Substitutions in a nanobody against an actinomycete Gcp-like domain-containing protein

Target, a Gcp-like domain-containing protein from Actinomycetes: MSRILALDTSTPAVTAGIVRLDGSECAVLAERVTVDARAHAERLTPNVLAALADAELAMRELDAVVVGCGPGPFTGLRVGMATAAAYGHALGIPVHGVCSLDAIGVRTTGDTLVVTDARRREVYWARYRDGVRTGRPAVNAPADVDPGAARAVAGSPEHAALFDLPRCEPVYPTPAGLVRAVTMRAGTAGGGAALPASAVPDWSVSPTPLVALYLRRPDAKPLTRAGDDAERSDGKERRQ

Starting nanobody: EVQLVESGGGLVQAGGSLRLSCVASGIDLSYDVMAWYRQPPGNERDWVATIVGSLTFYADSVKGRFTVSRDNAKNTLYLQMNSLEPEDTATYYCWDATYDIWGQGTLVTVSS

Structure prediction before any mutation:
């Protein structure tokens, strides 16, 4: 039995949840979500502490953290990833990174397109069949997205509305979706075949380091400071 | 602009005490996950202490000797260091994990 803290800040949802994993059984003990794209930093830790209180758990009783690594706007995404890393270090527990699109798509059935906001009138997207991703995540203008065999679209309401497909849940990464996406990551190398129910990852083993899923080609040359200058003049600043 | 500025470092004899401060500007650190790290000369950066709300966590090497706290009214994180040992000699860094921002560091030298 494992107690997992699940976080995602890749979307306007500032999501924290506590998930109990017992073999292949996944139970959401608590969930605190604030939907406000401007509040990632202010709301994440309060949501974590409230979710722990609702689950009647001390933070030291956590066995692992799962965090969405995007794709998503960098300013919000970094909040979840850095906070998850800090919990892992402080508690001495592993931190697992997952694709935030997979945390939505794993909860869908049939042929489903998942889309999220990529800014600049684009979407991040991937296709899923019965909860298993059938290709690499991508970023495109909505008109350039190939929905393939998709019969429904999940994800961002504003962006899903741009497709002529029925909308389905979920809208945002969910705590259960984040945890289940860890098994999808392990299984997608086999060409989309579903893993046996007994093939659950060893949650006690430290995974590879967290890496943000960056889907845009970088066009800007770095300034003399390391790595932060997407800002441009007169209020078209880097932190949109 | 968001800044963390550490202060309070200096030279101290073994067995002594020192209090480090980390003042934040451009953010409100009241709910942030905050931490202290240190980098001994010629070595990698090591975790020292973390504060989450009212909860505190410490590396084994500093438990019972160091105390992390914060004063939300002054927007300041503290590290009280007691019973200092020469092995505590390092540059100490404040980190706001929520914003992923580091201070510039403050040097602590513990002489025998």
């Amino acid at each position: 039995m494992s107690r997992i803290l699940a976080l995602d800040t890749s979307t306007p949802a500032v999501t924290a949840g506590i998930v109990r994993l017992d073999g292949s059984e996944c139970a959401v003990l608590a969930e605190r979500v604030t939907v406000d794209a401007r509040a990632h930093a202010e709301r994440l830790t309060p949501n974590v502490l409230a979710a722990l209180a609702d689950a009647e758990l001390a933070m030291r009783e956590l066995d692992a953290v799962v965090v969405g690594c995007g794709p998503g706007p960098f300013t919000g995404l970094r909040v979840g990833m850095a906070t998850a890393a800090a919990y892992g270090h402080a508690l001495g527990i592993p931190v697992h990174g997952v694709c935030s699109l997979d945390a939505i798509g794993v909860r869908t059935t049939g042929d489903t397109l998942v889309v999220t906001d990529a800014r600049r009138r684009e979407v991040y997207w991937a296709r899923y069949r019965d909860g298993v991703r059938t290709g690499r995540p991508a970023v495109n203008a909505p008109a350039d997205v190939d929905p393939g065999a998709a019969r429904a679209v999940a994800g961002s309401p504003e962006h899903a509305a741009l497709f002529d497909l029925p909308r389905c849940e979920p809208v945002y990464p969910t705590p259960a979706g984040l945890v289940r996406a860890v098994t999808m990551r392990a299984g997608t190398a086999g060409g989309g075949a579903a893993l046996p129910a007994s093939a659950v990852p060893d949650w006690s083993v430290s995974p590879t380091p967290l890496v943000a899923l960056y889907l845009r080609r970088p066009d800007a040359k770095p300034l003399t400071r390391a790595g932060d200058d997407a800002e441009r003049s007169d209020g078209k600043e880097r932190r949109q | 602009e968001v800044q963390l500025v550490e202060s309070g470092g200096g030279l101290v004899q073994a067995g002594g005490s020192l209090r480090l401060s980390c003042v934040a500007s451009g953010i409100d650190l009241s709910y942030d996950v905050m931490a202290w790290y240190r980098q001994p000369p010629g070595n990698e950066r090591d975790w020292v202490a973390t504060i989450v709300g009212s909860l505190t966590f410490y590396a084994d090497s500093v438990k019972g000797r160091f105390t992390v706290s914060r004063d939300n009214a002054k927007n300041t994180l503290y590290l009280q260091m007691n019973s200092l040992e020469p092995e505590d000699t390092a540059t100490y860094y404040c980190w706001d994990a929520t914003y992923d921002i580091w201070g510039q560091g403050t040097l602590v030298t513990v002489s025998s």

The site is a helical, largely nonpolar surface of the target, taking in Ala41, Glu42, Thr45, Pro46, Leu49, Met59, Arg60 and part of the stretch from Arg78 to Leu91. Residues are numbered sequentially along each chain, without an antibody numbering scheme.

All the complexes are computed models, and all binding outcomes are predictions rather than measurements. Each candidate carries substitutions in the template, the best nanobody so far, and is compared with it.

1. Problem: Val33 to Tyr changes CDR1 of the starting nanobody. What happens to predicted binding? Solution: It is far weaker. Val33 rests against target Thr45 and Tyr87, whereas the tyrosine candidate cannot be placed reliably on the target. A large aromatic ring probably does not fit a space that suits compact, branched valine.

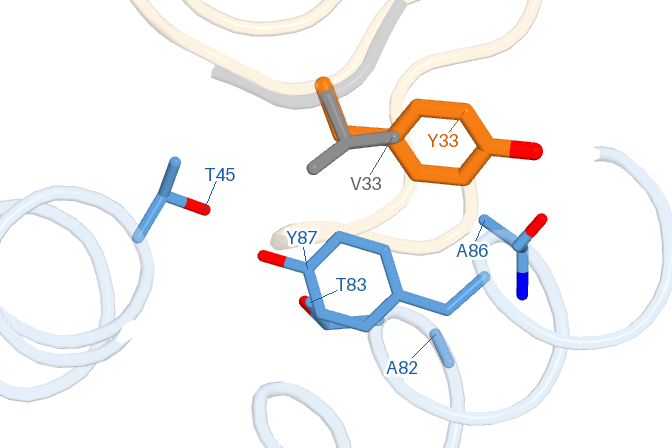
Val33 to Tyr is overlaid on the template's pose near target Thr45, Ala86 and Tyr87, with the old side chain gray, the new one orange and target residues blue. Here and below, any dashes link polar atoms that lie close in one sampled model; only those that persist from model to model count as bonds in the text.

2. Problem: How does Thr50 to Asn, in CDR2, fare? Solution: It scores far below the template. Thr50 lies against target Ala90, and asparagine leaves the pose uncertain. Threonine's methyl group may suit this small nonpolar partner better than a polar amide does.

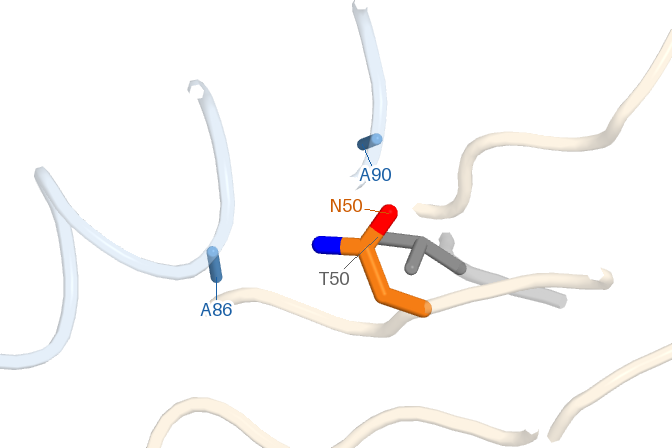
Thr50 to Asn is shown with target Ala86 and Ala90.

3. Problem: A candidate combines Phe57 to His in CDR2 with Ala97 to Pro in CDR3. Is this expected to help or hurt? Solution: It is expected to hurt greatly. Phe57 meets target Met59, Arg60, Ala90 and Leu91, while Ala97 only grazes target Ala82, Thr83 and Ala86. No dependable pose emerges for the candidate. The smaller, more polar histidine may cover its patch poorly, or proline may distort the loop.

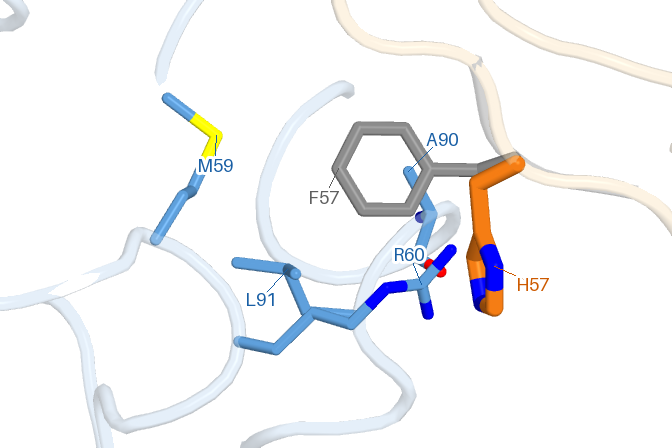
Phe57 to His is overlaid on the template's pose beside target Met59, Arg60, Ala90 and Leu91.

4. Problem: What if Phe57 to His is paired with Ala97 to Val? Solution: Predicted binding is again far weaker. The model cannot settle on a placement, so the fate of both residues' contacts is unknown. The shared histidine is a natural suspect, but proline and valine could each be a poor replacement for alanine.

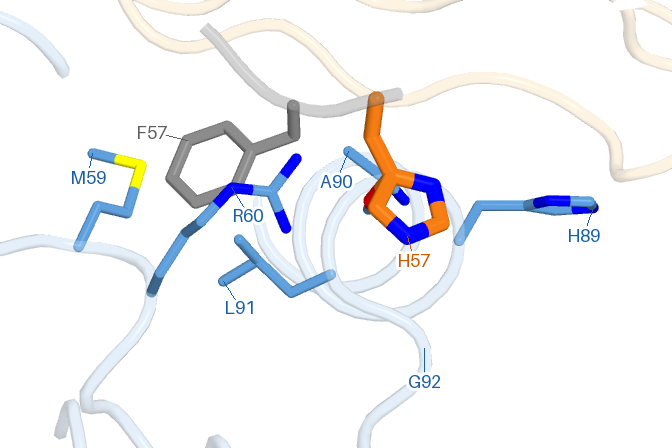
Phe57 to His appears with target Met59, Arg60 and His89 through Gly92.

5. Problem: What follows from Tyr99 to Ile in CDR3? Solution: Predicted binding is about unchanged, and the template is kept. Tyr99 touches target Ala41 and Arg78, with a backbone hydrogen bond to the latter. With isoleucine the pose shifts and the position makes no consistent contact, which suggests that the tyrosine's interactions are dispensable or offset by the new pose.

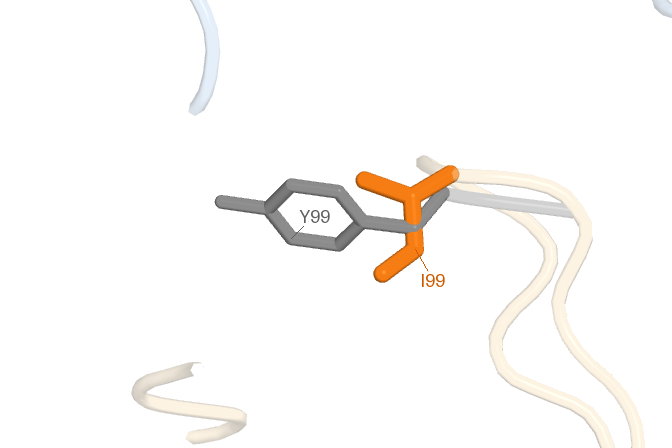
Tyr99 to Ile is shown with the template overlaid on the new pose and no target residue near enough to draw.

6. Problem: How does Val33 to Leu, in CDR1, compare with the template? Solution: It is predicted to impair binding severely. Valine's contacts with target Thr45 and Tyr87 give way to an uncertain pose. Leucine is also nonpolar but is longer and branches farther out, so shape seems to matter here.

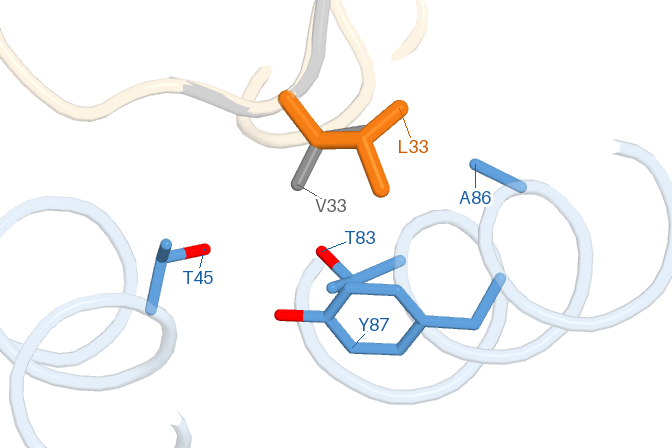
Val33 to Leu is overlaid on the template's pose near target Thr45, Thr83, Ala86 and Tyr87.

7. Problem: Trp95 to Ile alters the start of CDR3. Where does this candidate rank? Solution: It scores far below the template. Trp95 covers target Ala86, and no trustworthy placement is found with isoleucine. An alanine projects little from its helix, so reaching and burying it may take a broad ring.

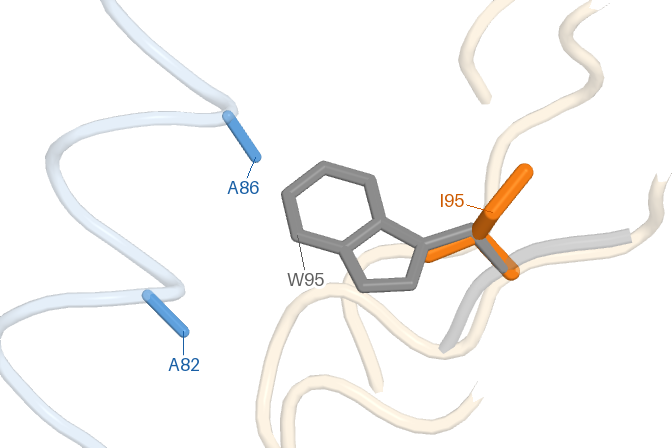
Trp95 to Ile is overlaid on the template's pose beside target Ala82 and Ala86.

8. Problem: CDR2 receives both Thr50 to Leu and Leu55 to Tyr. What is the result? Solution: Predicted binding is weaker. In the template, Thr50 meets target Ala90 and Leu55 meets target Met59; the candidate's pose is too uncertain to assign contacts. Both replacements are larger and might crowd the interface, though their effects cannot be separated.

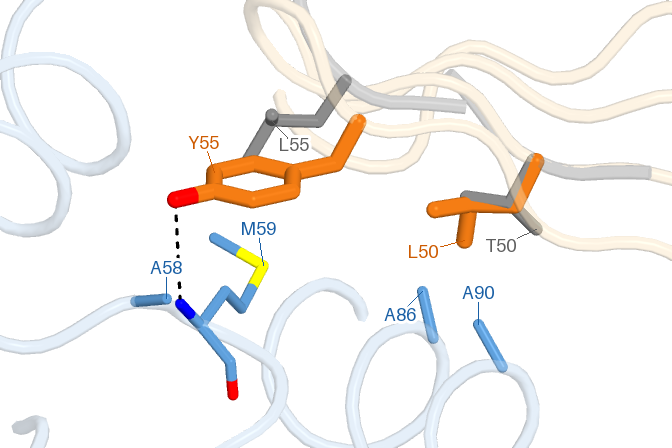
Thr50 to Leu and Leu55 to Tyr are shown with target Ala58, Met59, Ala86 and Ala90.

9. Problem: Asp32 to Gly in CDR1 comes with Leu55 to Ile in CDR2. How does the pair fare? Solution: It is predicted to improve binding greatly, and both substitutions enter the template. Asp32 only brushes target Ala41, and glycine holds no regular contact. Leu55 sits against target Met59, whereas isoleucine, in a shifted pose, lightly touches target Leu49 and Met59. These contacts do not explain the gain. Removing a charge or freeing the backbone may let the nanobody settle better, but neither substitution can be credited alone.

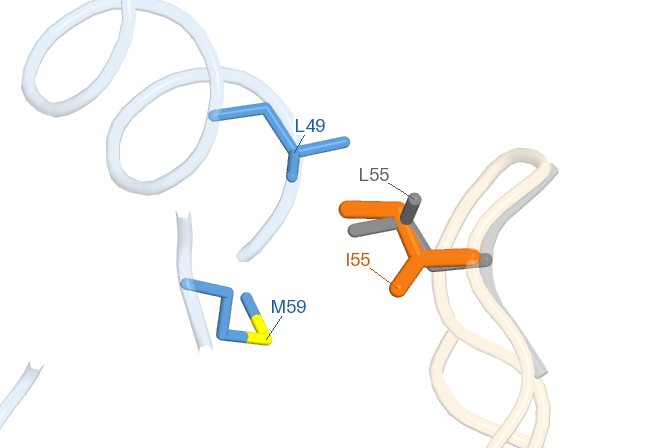
Leu55 to Ile is shown with target Leu49 and Met59.

10. Problem: What does Asp100 to Asn, in CDR3, do to the new template? Solution: It is expected to hurt binding. Aspartate lies against target Ala82, while asparagine only skims it as the pose shifts. The two are similar in size, so the lost negative charge may matter, although a contact with alanine does not show why.

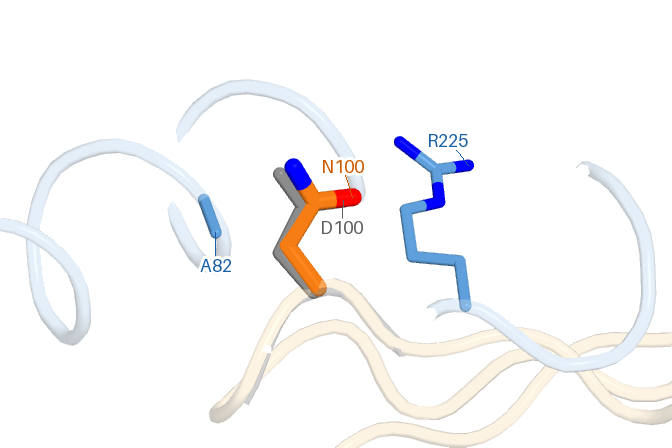
Asp100 to Asn appears with target Ala82 and Arg225, with the template overlaid on the new pose.

11. Problem: Tyr31 to Asn in CDR1 is joined by Phe57 to Thr in CDR2. What is predicted? Solution: The candidate scores far below the template. There, Tyr31 leans on target Glu42 and Phe57 spans target Met59, Arg60, Ala90 and Leu91. With two small polar side chains the placement becomes unreliable, plausibly because one or both rings are needed to bury surface.

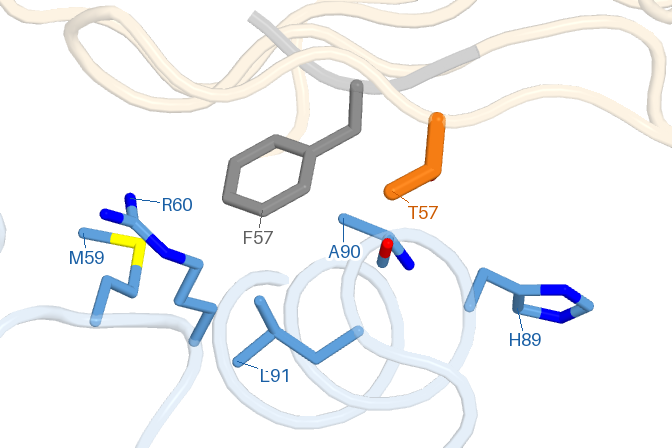
Phe57 to Thr is shown with target Met59, Arg60, His89, Ala90 and Leu91.

12. Problem: What comes of Val33 to Ala in CDR1 with Gly53 to Val in CDR2? Solution: Predicted binding is much weaker. Val33 contacts target Thr45 and Tyr87, and Gly53 just reaches target Leu49, but the candidate has no well-defined pose. Alanine may leave a gap, or valine may strain the loop where glycine fits easily.

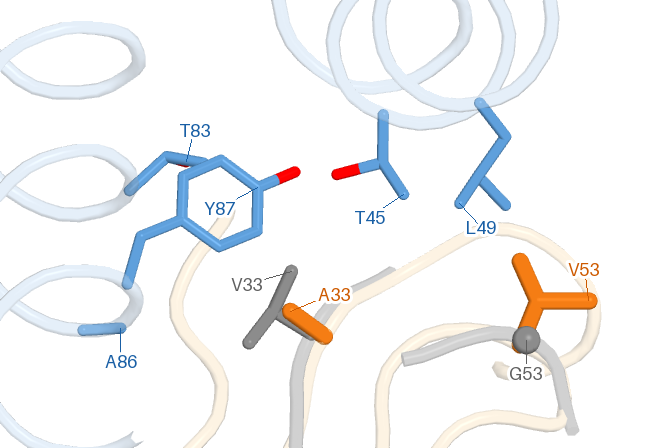
Val33 to Ala and Gly53 to Val are overlaid on the template's pose near target Thr45, Leu49 and Tyr87.

13. Problem: Is Thr98 to Arg, in CDR3, expected to help or hurt? Solution: It is expected to help, and Arg98 joins Gly32 and Ile55 in the template. Arginine keeps threonine's contact with target Ala41 and adds a hydrogen bond to that residue's backbone, a likely benefit of a long side chain rich in donors. Elsewhere, binder Ile55 settles against target Met59, while binder Tyr37 loses a hydrogen bond to target His89 and binder Val52 loses contact with target Leu49. The gain probably reflects the balance of these changes.

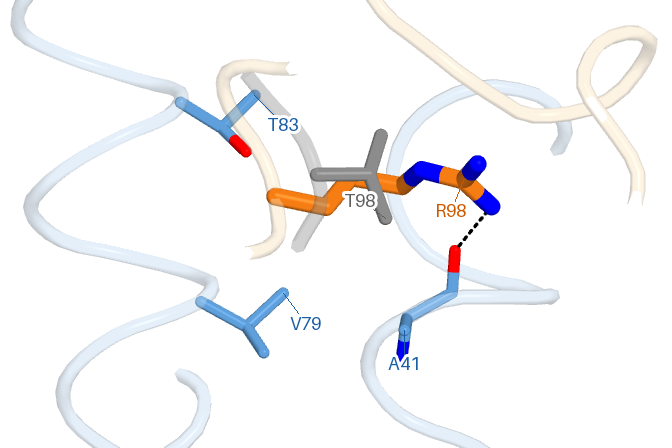
Thr98 to Arg is shown with target Ala41, Val79 and Thr83.

14. Problem: How do Ile55 to Leu and Phe57 to His, both in CDR2, affect this template? Solution: They are predicted to impair binding sharply. Both template residues touch target Met59, with Phe57 also reaching target Arg60, Ala90 and Leu91, and the candidate cannot be positioned with confidence. Leu55 is compatible with a defined pose in the starting design, so suspicion again falls on histidine, without proof.

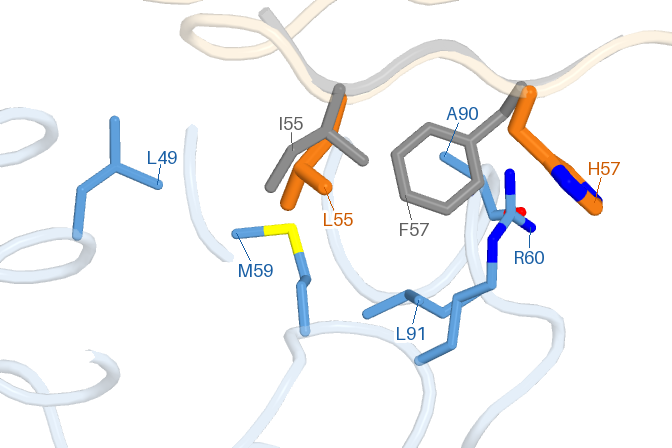
Ile55 to Leu and Phe57 to His are overlaid on the template's pose near target Leu49, Met59, Arg60, Ala90 and Leu91.

15. Problem: Val33 to Ala in CDR1 accompanies Arg98 to Ile in CDR3. Where does this candidate stand? Solution: It scores far below the template. Val33's contacts with target Thr45 and Tyr87 and Arg98's hold on target Ala41 give way to an unresolved pose. Alanine may underfill its space, and isoleucine's side chain cannot donate a hydrogen bond; either could contribute.

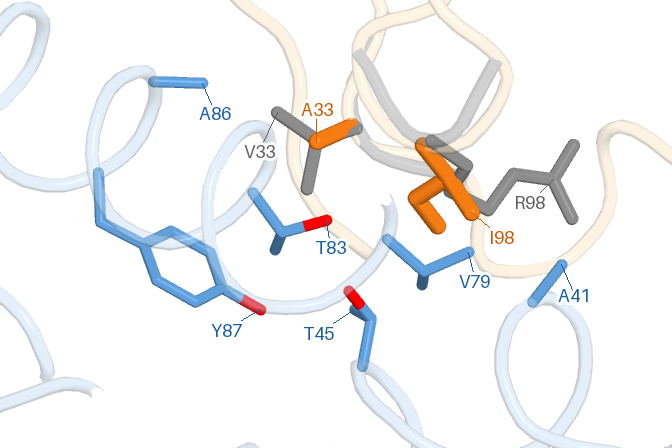
Val33 to Ala and Arg98 to Ile are overlaid on the template's pose near target Ala41, Thr45 and Tyr87.

The best design is candidate 13, carrying Asp32 to Gly, Leu55 to Ile and Thr98 to Arg. Its predicted binding is far stronger than the starting nanobody's, and its interface is modeled with confidence.

Final sequence: EVQLVESGGGLVQAGGSLRLSCVASGIDLSYGVMAWYRQPPGNERDWVATIVGSITFYADSVKGRFTVSRDNAKNTLYLQMNSLEPEDTATYYCWDARYDIWGQGTLVTVSS

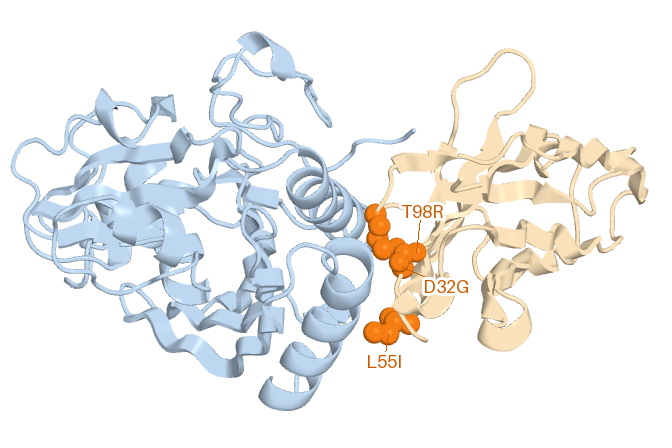
The final complex has the target in pale blue and the binder in pale orange, with Asp32 to Gly, Leu55 to Ile and Thr98 to Arg as orange spheres.

The predictions favor a binder that fits this target's helices closely. They prefer compact Val33 against target Thr45 and Tyr87, Thr50 against target Ala90, and the broad ring of Trp95 over target Ala86. Aromatic Phe57, between target Met59 and Leu91, also appears important, although it is never changed alone. Further preferences in the binder are Gly32 with Ile55 as a pair, Asp100 over asparagine, and Arg98 hydrogen bonding to the backbone of target Ala41, while position 99 tolerates isoleucine in the starting design.

The predictions argue against larger side chains at binder position 33, asparagine at 50 and isoleucine at 95. Less certainly, because the evidence comes from paired substitutions, they also disfavor alanine at 33, added bulk at 50, 53 or 55, and smaller polar residues at 31 or 57.